# Substitutions in a minibinder against a thioredoxin domain-containing protein

The target was a thioredoxin domain-containing protein from Bacteroidota.

Target sequence: MSLKESLGKVTIVDFWASWCGPCRRENPNVVALYKELHSKGLNIIGVSLDEDANKWKEAIAKDKLTWNQVSNLKGWQEPIAAQYKVDAIPATFILDASGKVVARDLRGAELRAKIIELLAK

Starting binder sequence: SNHLKGPKGRRARRLFRQTDRALKRAAQDPDFVPMRLFRNLKQGEQSPGRRQRRFLRRALRDIRRLIRRRPHPGLERAERLVREILRVVQ

Folding the sequences together gives this model.
Amino acid sequence: MSLKESLGKVTIVDFWASWCGPCRRENPNVVALYKELHSKGLNIIGVSLDEDANKWKEAIAKDKLTWNQVSNLKGWQEPIAAQYKVDAIPATFILDASGKVVARDLRGAELRAKIIELLAK
Amino acid sequence: SNHLKGPKGRRARRLFRQTDRALKRAAQDPDFVPMRLFRNLKQGEQSPGRRQRRFLRRALRDIRRLIRRRPHPGLERAERLVREILRVVQ
Repeated sequence: MSLKESLGKVTIVDFWASWCGPCRRENPNVVALYKELHSKGLNIIGVSLDEDANKWKEAIAKDKLTWNQVSNLKGWQEPIAAQYKVDAIPATFILDASGKVVARDLRGAELRAKIIELLAK
Repeated sequence: SNHLKGPKGRRARRLFRQTDRALKRAAQDPDFVPMRLFRNLKQGEQSPGRRQRRFLRRALRDIRRLIRRRPHPGLERAERLVREILRVVQ
């Protein structure tokens, strides 16, 4: 599935890994956001820096990450992370409907507020 | 190539695995995990000769900076393991 096919009115690209404590701690907030706003045009794409498919899939199941999940299982050599110039995880990028990055690295209430703002446009 | 042969090669591969596990245990606690450290360690695993040692010394500097900011048993173990890798690959 290409990025273009995965875009919503607003799209979050979320860089994470099963072994990343702060990533796992943010996941419940992202789950709540998706549940609230997916029907309103929010898509999420998870890009994992895992190298172990079993750990990756186990974390997806445990944290209930039901949106599209991709990984080349190359860890920090993940080409998508290089494309976005990701230097630390968690990292989030907010894309508009054309796929242009319009914000990054918002969390919690700020993330929610920004997504709602963009969905109202 | 990232391949050392024989007993040195087997030891180096084991030490890289132990370092990765120690760093991932340490990654449970912080607010974010810097990719540069993991990238340097992986590049050190995959590179030969002088390039290998250069990436490993970069990784070691990063680990030491993290320890100074907030000590963690996983970081301290990783620091010792990277020093041992440097001895094995010299």

All structures were generated computationally, and all effects on binding were predicted from them rather than measured.

## Step 1: Pro30Ala

Binder Pro30, in the loop after helix 1, hydrogen-bonded through its backbone to target Arg25. In the Pro30Ala variant, the binder's predicted hold on the target was far stronger, and this design became the running best.

Alanine kept that bond. Binder Val33 gained contact with target Cys20, while binder Gln28, Asp29 and Phe32 each lost an interaction. Removing proline's constraining ring may have let the loop settle more favorably.

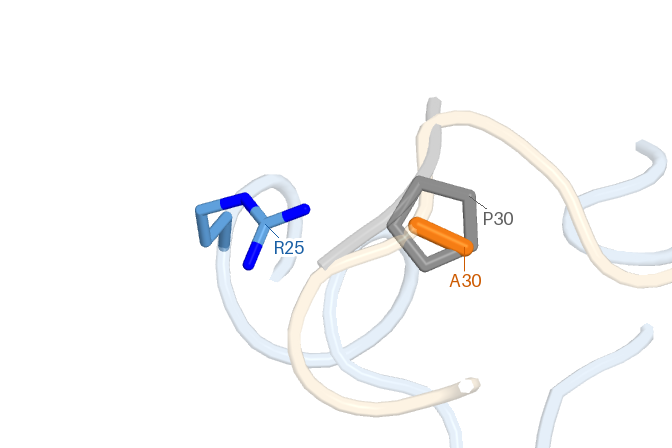
Pro30Ala beside target Arg25, with the old side chain gray, the new one orange and the target blue. These views use one predicted model apiece and draw its polar contacts as dashes; the text follows the consensus of the predictions, so the two can differ.

## Step 2: Ala27Gly, Phe32Met and Gln43Arg

Binder Ala27, in helix 1, rested on target Trp19 and shared a backbone hydrogen bond with target Gly21. The binder's loop residue Phe32 only grazed the target, and its helix 2 residue Gln43 made no lasting contact. The computed verdict on these substitutions was a probable loss in affinity, so they were dropped.

Met32 reached target Ala88, and Arg43 stayed free. Gly27 kept the hydrogen bond but lost the tryptophan contact. The missing methyl group, which also favors a helix, was a plausible cause.

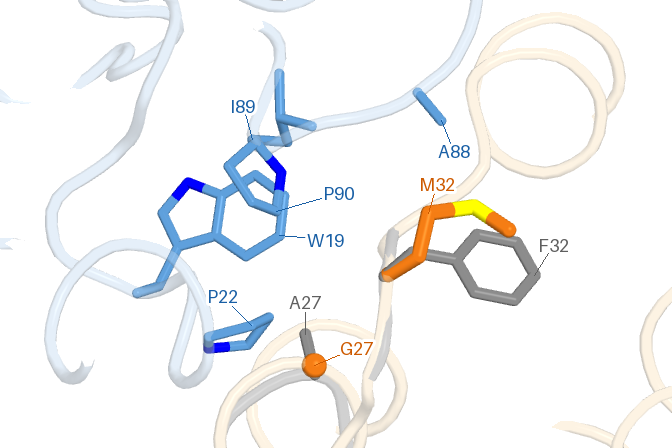
Ala27Gly and Phe32Met with target Trp19, Pro22, Ala88, Ile89 and Pro90.

## Step 3: Asp29Gln, Ala30Asp and Met35Val

Binder Asp29 brushed target Arg25, to which binder Ala30 was hydrogen-bonded. Met35, in binder helix 2, lay against target Leu49, Trp76, Val86 and Asp87, bonding to the Asp87 backbone. With these substitutions, predicted binding deteriorated sharply versus the running best.

No reliable bound arrangement emerged. Short, branched valine may have failed to fill methionine's largely hydrophobic pocket, though the other substitutions could have contributed.

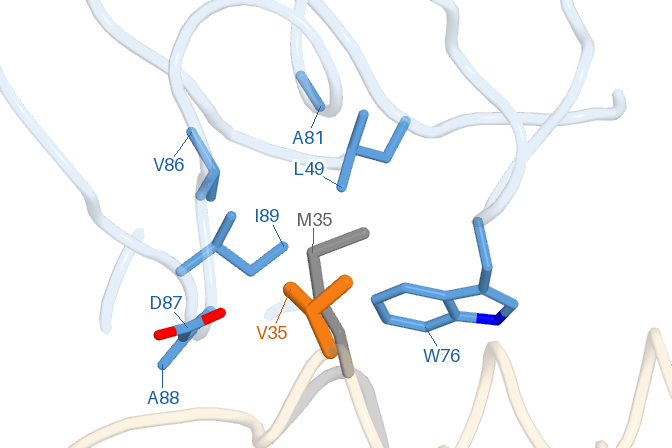
Met35Val among target Leu49, Trp76, Val86, Asp87 and their neighbors.

## Step 4: Arg83Glu

Arg83, in binder helix 4, had no persistent partner on the target. What Arg83Glu did to predicted binding was essentially nothing, and the running best stood.

Glutamate found no partner either, presumably leaving the charge reversal too remote to matter.

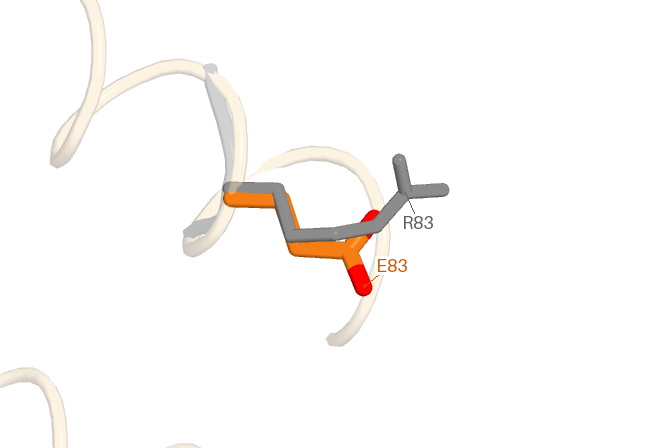
Arg83Glu, with no target residue near enough to draw.

## Step 5: Met35Phe

Binder Met35, in the pocket lined by target Leu49 and Trp76, was next replaced alone. With Met35Phe, the binder was predicted to bind more loosely, and methionine was retained.

Phenylalanine preserved the backbone bond and added target Ala81, Ala88 and Ile89, but lost Trp76. A rigid ring probably fitted less well than a flexible chain, despite touching more residues.

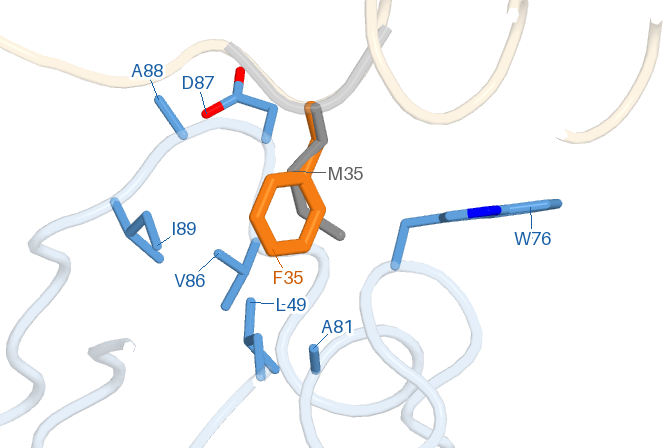
Met35Phe among target Leu49, Trp76, Ala81, Ile89 and their neighbors.

## Step 6: Pro34Ile

Pro34, in the binder loop, skimmed target Trp76, Asp87 and Ala88. It was Pro34Ile that was evaluated, and the result was a looser predicted binder than the running best.

Isoleucine made only glancing contact with target Asp87 and Ala88. The contacts explained little; proline may have helped by fixing the backbone between binder Val33 and Met35.

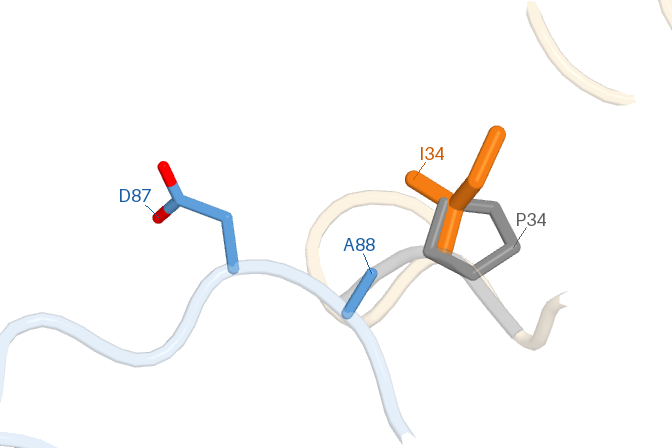
Pro34Ile beside target Asp87 and Ala88.

## Step 7: Asp31Glu, Phe32Val and Pro48Arg

In the binder's loops, Asp31 lightly touched target Pro22, Pro90 and Arg107, and Phe32 grazed target Pro22, Ala88, Ile89 and Pro90. Binder Pro48 had no stable contact. In the triple variant, the binder's modelled hold was about unchanged, and the substitutions were not kept.

Each new residue behaved like its predecessor, although binder Val33 lost target Cys20. Glutamate conserved the negative charge, and position 32 apparently did not require an aromatic ring.

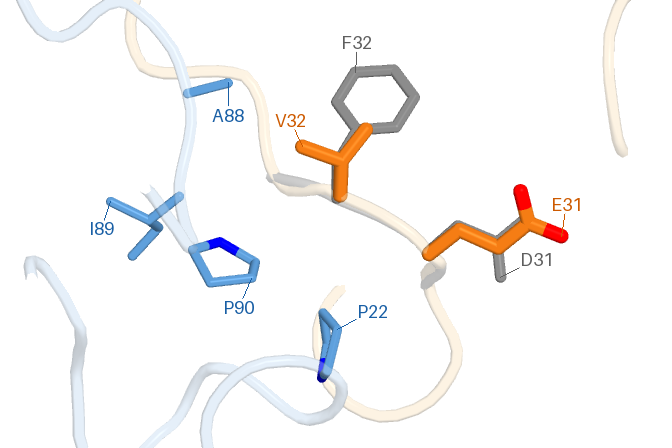
Phe32Val and Asp31Glu with target Pro22, Ala88, Ile89 and Pro90.

## Step 8: Ala27Asn

Binder Ala27 sat against target Trp19, its backbone bonded to target Gly21. The computed reading of Ala27Asn was a probable large loss in affinity.

Asparagine maintained both interactions, and binder Gln28 regained a hydrogen bond to the Trp19 backbone. However, binder Lys24 lost its salt bridge to target Glu51, even as the repulsion between that glutamate and binder Asp20 eased. A larger, polar side chain may have displaced helix 1.

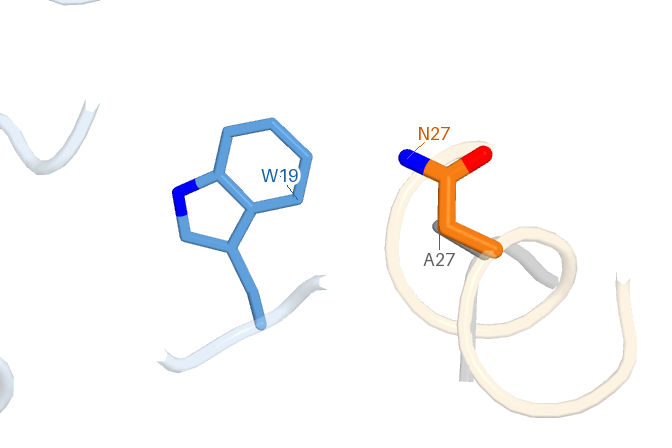
Ala27Asn against target Trp19.

## Step 9: Ala27Thr, Val33Phe and Phe38Tyr

Val33, in the binder loop, nestled among target Trp19, Cys20, Trp76 and Ile89, bonding to the Ile89 backbone. Binder Ala27 and Phe38 leaned on target Trp19 and Trp76, respectively. With all three enlarged, predicted binding fell far below the running best.

The variant could not be placed with confidence. Crowding around the tryptophans seemed likely, but no single substitution could be blamed.

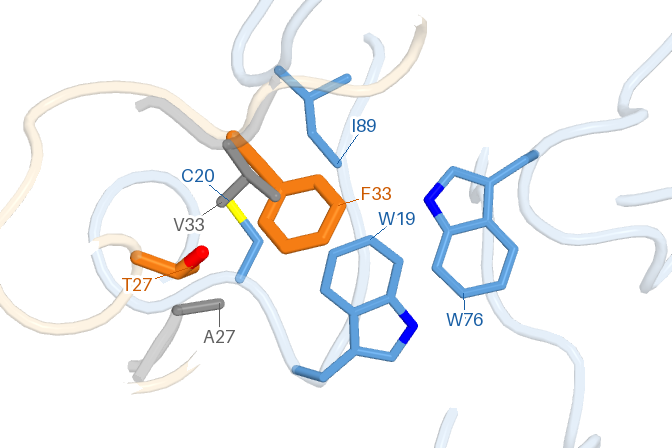
Val33Phe and Ala27Thr with target Trp19, Cys20, Trp76 and Ile89.

## Step 10: Asp31Val

Binder Asp31 made only marginal contact with target Pro22, Pro90 and Arg107. What Asp31Val did to predicted binding, relative to the running best, was reduce it greatly.

No dependable complex was obtained, which such light contacts did not explain. Since glutamate had been tolerated, a negative charge near target Arg107 may have mattered, or valine may have distorted the loop.

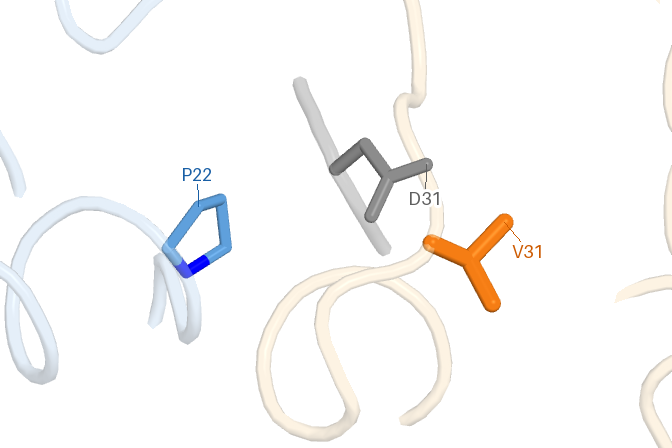
Asp31Val near target Pro22, with the variant overlaid on the earlier design's pose.

## Step 11: His3Phe, Phe32Ile and Ala59Leu

Binder Phe32 hovered by target Pro22, Ala88, Ile89 and Pro90. His3, near the binder's amino terminus, and Ala59, in its helix 3, made no sustained contact. With these substitutions, the binder was predicted to bind more tightly, and all three joined Pro30Ala in the running best.

Ile32 settled against target Ala88, and binder Val33 exchanged target Cys20 for Pro22. Phe3 and Leu59 remained off the interface. Compact isoleucine may have suited this nonpolar patch, although the other two could have acted through the binder's fold.

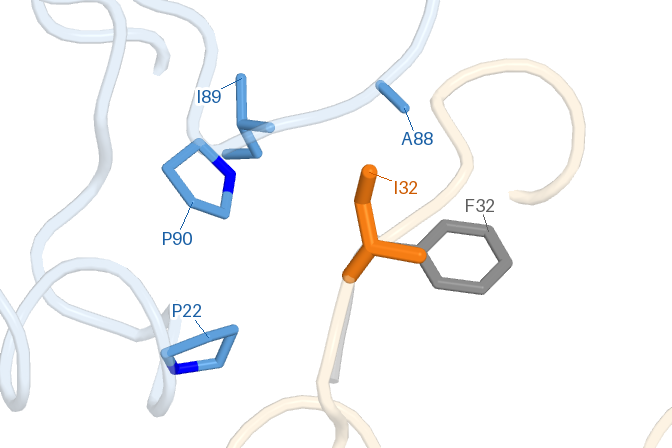
Phe32Ile with target Pro22, Ala88, Ile89 and Pro90.

## Step 12: Lys24Gly, Gln28Asp and Met35Leu

In binder helix 1, Lys24 lay across target Trp19 and paired with Glu51, while Gln28 hydrogen-bonded to target Trp19 and Arg25. Binder Met35 filled its pocket. It was this trio that was replaced, and the result was a far looser predicted binder than the running best.

Its position on the target was uncertain. Glycine could supply neither lysine's charge nor its aliphatic stem, and leucine may have fitted the pocket poorly, but these effects were not separated.

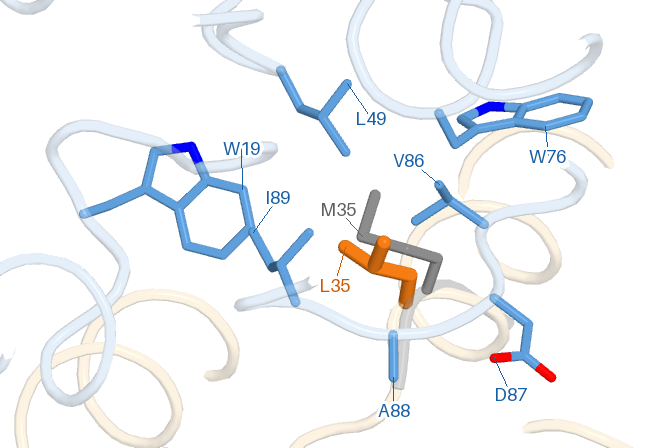
Met35Leu overlaid on the earlier design's pose, near target Trp19, Leu49, Trp76 and Asp87.

## Step 13: Ala30Leu, Ile32Val and Phe38Arg

Binder Ala30 bonded to target Arg25, binder Ile32 touched target Ala88, and binder Phe38 now rested on target Trp19. In the triple variant, the binder's predicted hold was much weaker.

Leu30 and Val32 preserved their predecessors' contacts. Arg38 traded the tryptophan for a salt bridge with target Glu51, which no longer lay near binder Asp20. An ion pair may have been poor compensation for aromatic packing, though that exchange was not tested alone.

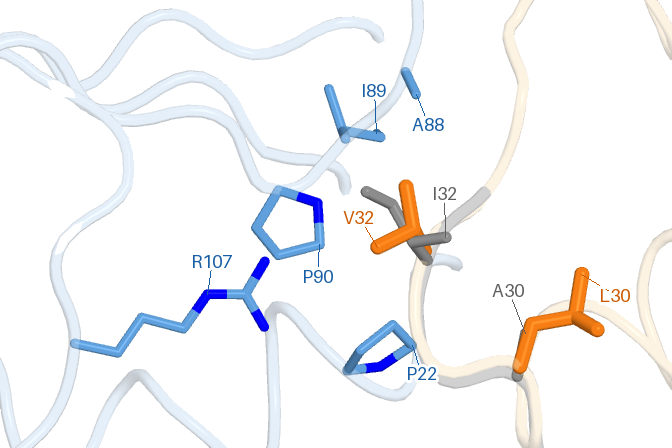
Ile32Val and Ala30Leu with target Pro22, Ala88, Ile89, Pro90 and Arg107.

## Step 14: Val33Gln

Binder Val33 fitted against target Trp19 and Pro22, its backbone paired with target Ile89. The prediction for Val33Gln was a probable steep loss in affinity.

No convincing binding mode was found. Glutamine was likely too long and polar for a snug hydrophobic site, where burying an amide is costly.

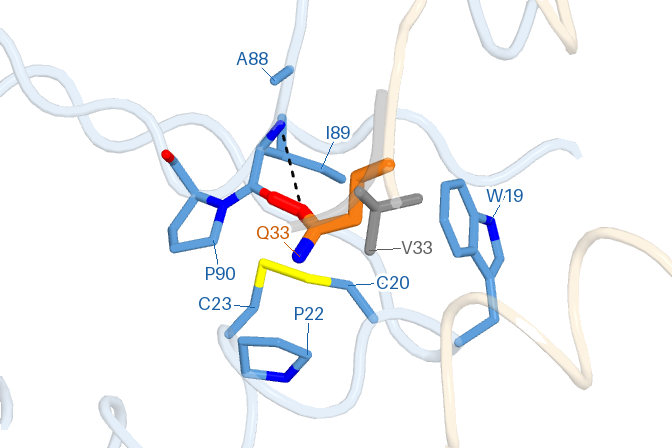
Val33Gln among target Trp19, Cys20, Pro22, Ile89 and their neighbors.

## Step 15: Phe3His, Asp29His and Ile32Arg

Binder Phe3 lay off the interface, binder Asp29 grazed target Arg25, and binder Ile32 rested on target Ala88. With these substitutions, modelled binding deteriorated versus the running best.

Both histidines left the contacts as they were. Arg32 still touched target Ala88 and added a salt bridge to Asp87. That bridge may not have repaid the cost of desolvating the charges, or the reversion at position 3 may have removed an indirect benefit.

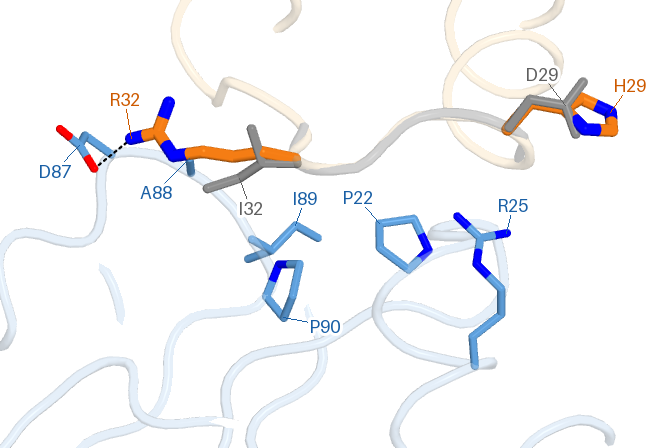
Ile32Arg and Asp29His near target Pro22, Arg25, Asp87 and Ala88.

## Step 16: Lys24Asp, Asp31Asn and Arg39Gln

Binder Lys24 engaged target Trp19 and Glu51, binder Asp31 lay near target Arg107, and Arg39, in binder helix 2, leaned on target Trp76. What these substitutions did to predicted binding was reduce it severely.

No trustworthy placement resulted. Asp24 would have faced target Glu51 with a like charge, and Asn31 removed a possibly useful acid. Either could have hurt, as could shortening residue 39.

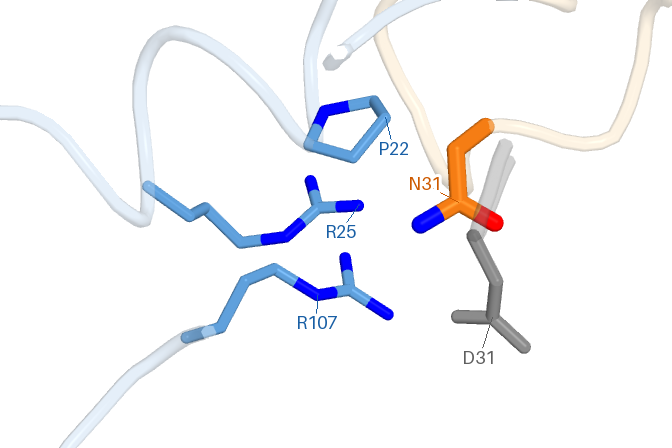
Asp31Asn overlaid on the earlier design's pose, with target Pro22, Arg25 and Arg107.

## Step 17: Phe16Tyr, Ala27Gly and Asp31Glu

In binder helix 1, Phe16 had no regular target partner, whereas Ala27 touched target Trp19. Binder Asp31 sat at the interface's edge. With these substitutions, the binder was expected to bind more loosely than the running best.

Tyr16 and Glu31 changed no contacts of their own, but Gly27 again lost the tryptophan. Binder Val33 and Lys42 also lost target Pro22 and Trp76, respectively. The resemblance to step 2 implicated glycine without isolating it.

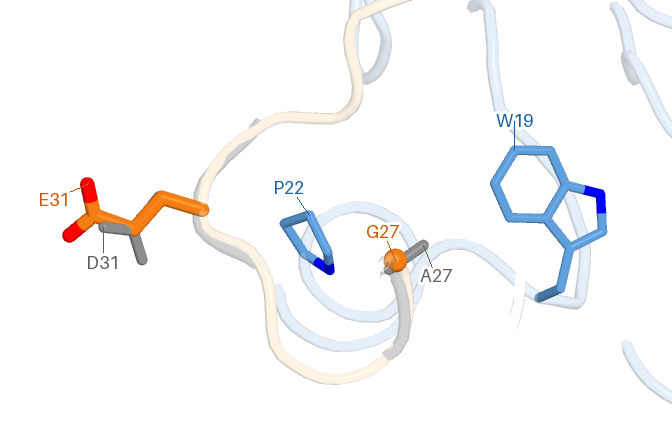
Ala27Gly and Asp31Glu with target Trp19 and Pro22.

## Step 18: Asn40Asp

Asn40, in binder helix 2, formed no lasting target contact. It was Asn40Asp that was assessed, and the result was predicted to be about as tight a binder as the running best, which was retained.

Aspartate also stayed clear of the target, which probably made its charge harmless.

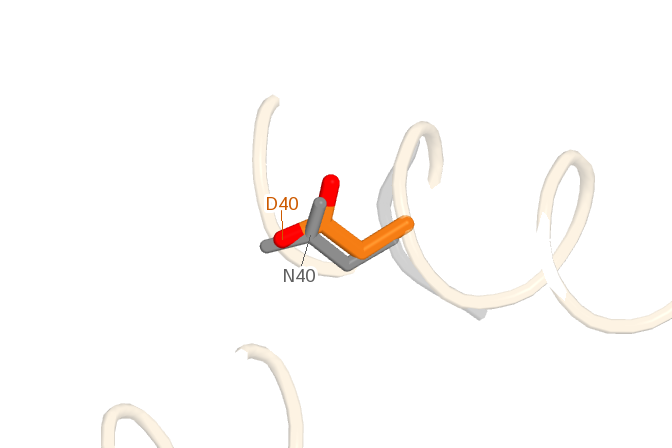
Asn40Asp, with no target residue within drawing range.

## Step 19: Val33Ser

Binder Val33 presented its methyl groups to target Trp19 and Pro22. In the Val33Ser variant, the binder's predicted hold was far weaker.

The bound arrangement could not be established. Small serine had fared like the longer glutamine, suggesting that this site needed a nonpolar side chain as well as a suitable size.

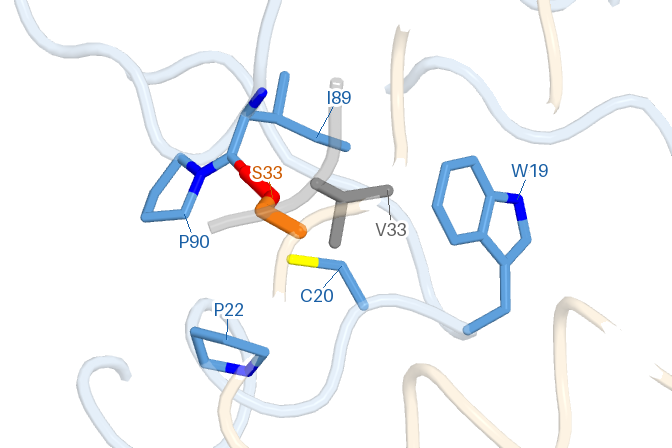
Val33Ser among target Trp19, Cys20, Pro22, Ile89 and Pro90.

## What the predictions favored

The best design came from step 11. It carried His3Phe, Pro30Ala, Phe32Ile and Ala59Leu, and was predicted to bind far better than the start.

Final binder sequence: SNFLKGPKGRRARRLFRQTDRALKRAAQDADIVPMRLFRNLKQGEQSPGRRQRRFLRRLLRDIRRLIRRRPHPGLERAERLVREILRVVQ

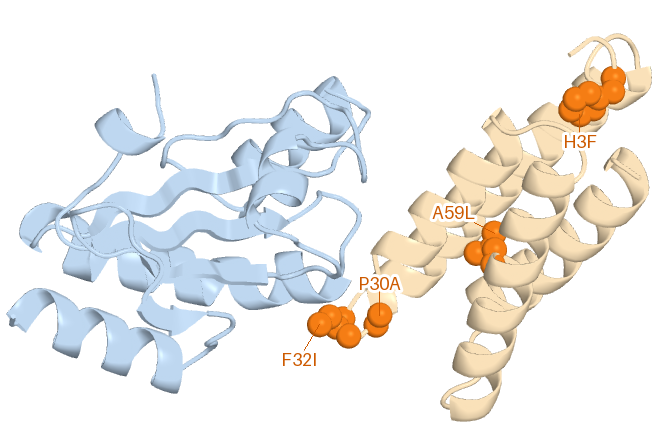
The final complex, with the target pale blue, the binder pale orange and the side chains that differ from the start as orange spheres.

The predictions favored closely fitted nonpolar groups around target Trp19 and Trp76, supported by backbone hydrogen bonds to target Gly21, Ile89 and Asp87. Three binder positions supplied both features: a small alanine at 27, a compact valine at 33 and a flexible methionine at 35. In the connecting loop, single substitutions supported alanine over proline at 30, proline over isoleucine at 34, and aspartate over valine at 31, where glutamate also seemed acceptable.

Evidence from combined substitutions was less certain. It favored isoleucine at binder position 32, a lysine at 24 spanning target Trp19 and Glu51, and binder Phe38 and Arg39 against the tryptophans.

The predictions argued against polar residues at binder position 33, glycine or larger side chains at 27, rings and perhaps branching at 35, and removal of the charges at 24 and 31. Charge changes off the interface did essentially nothing, and both variants with new salt bridges lost predicted affinity, suggesting that a snug hydrophobic fit mattered more than additional contacts.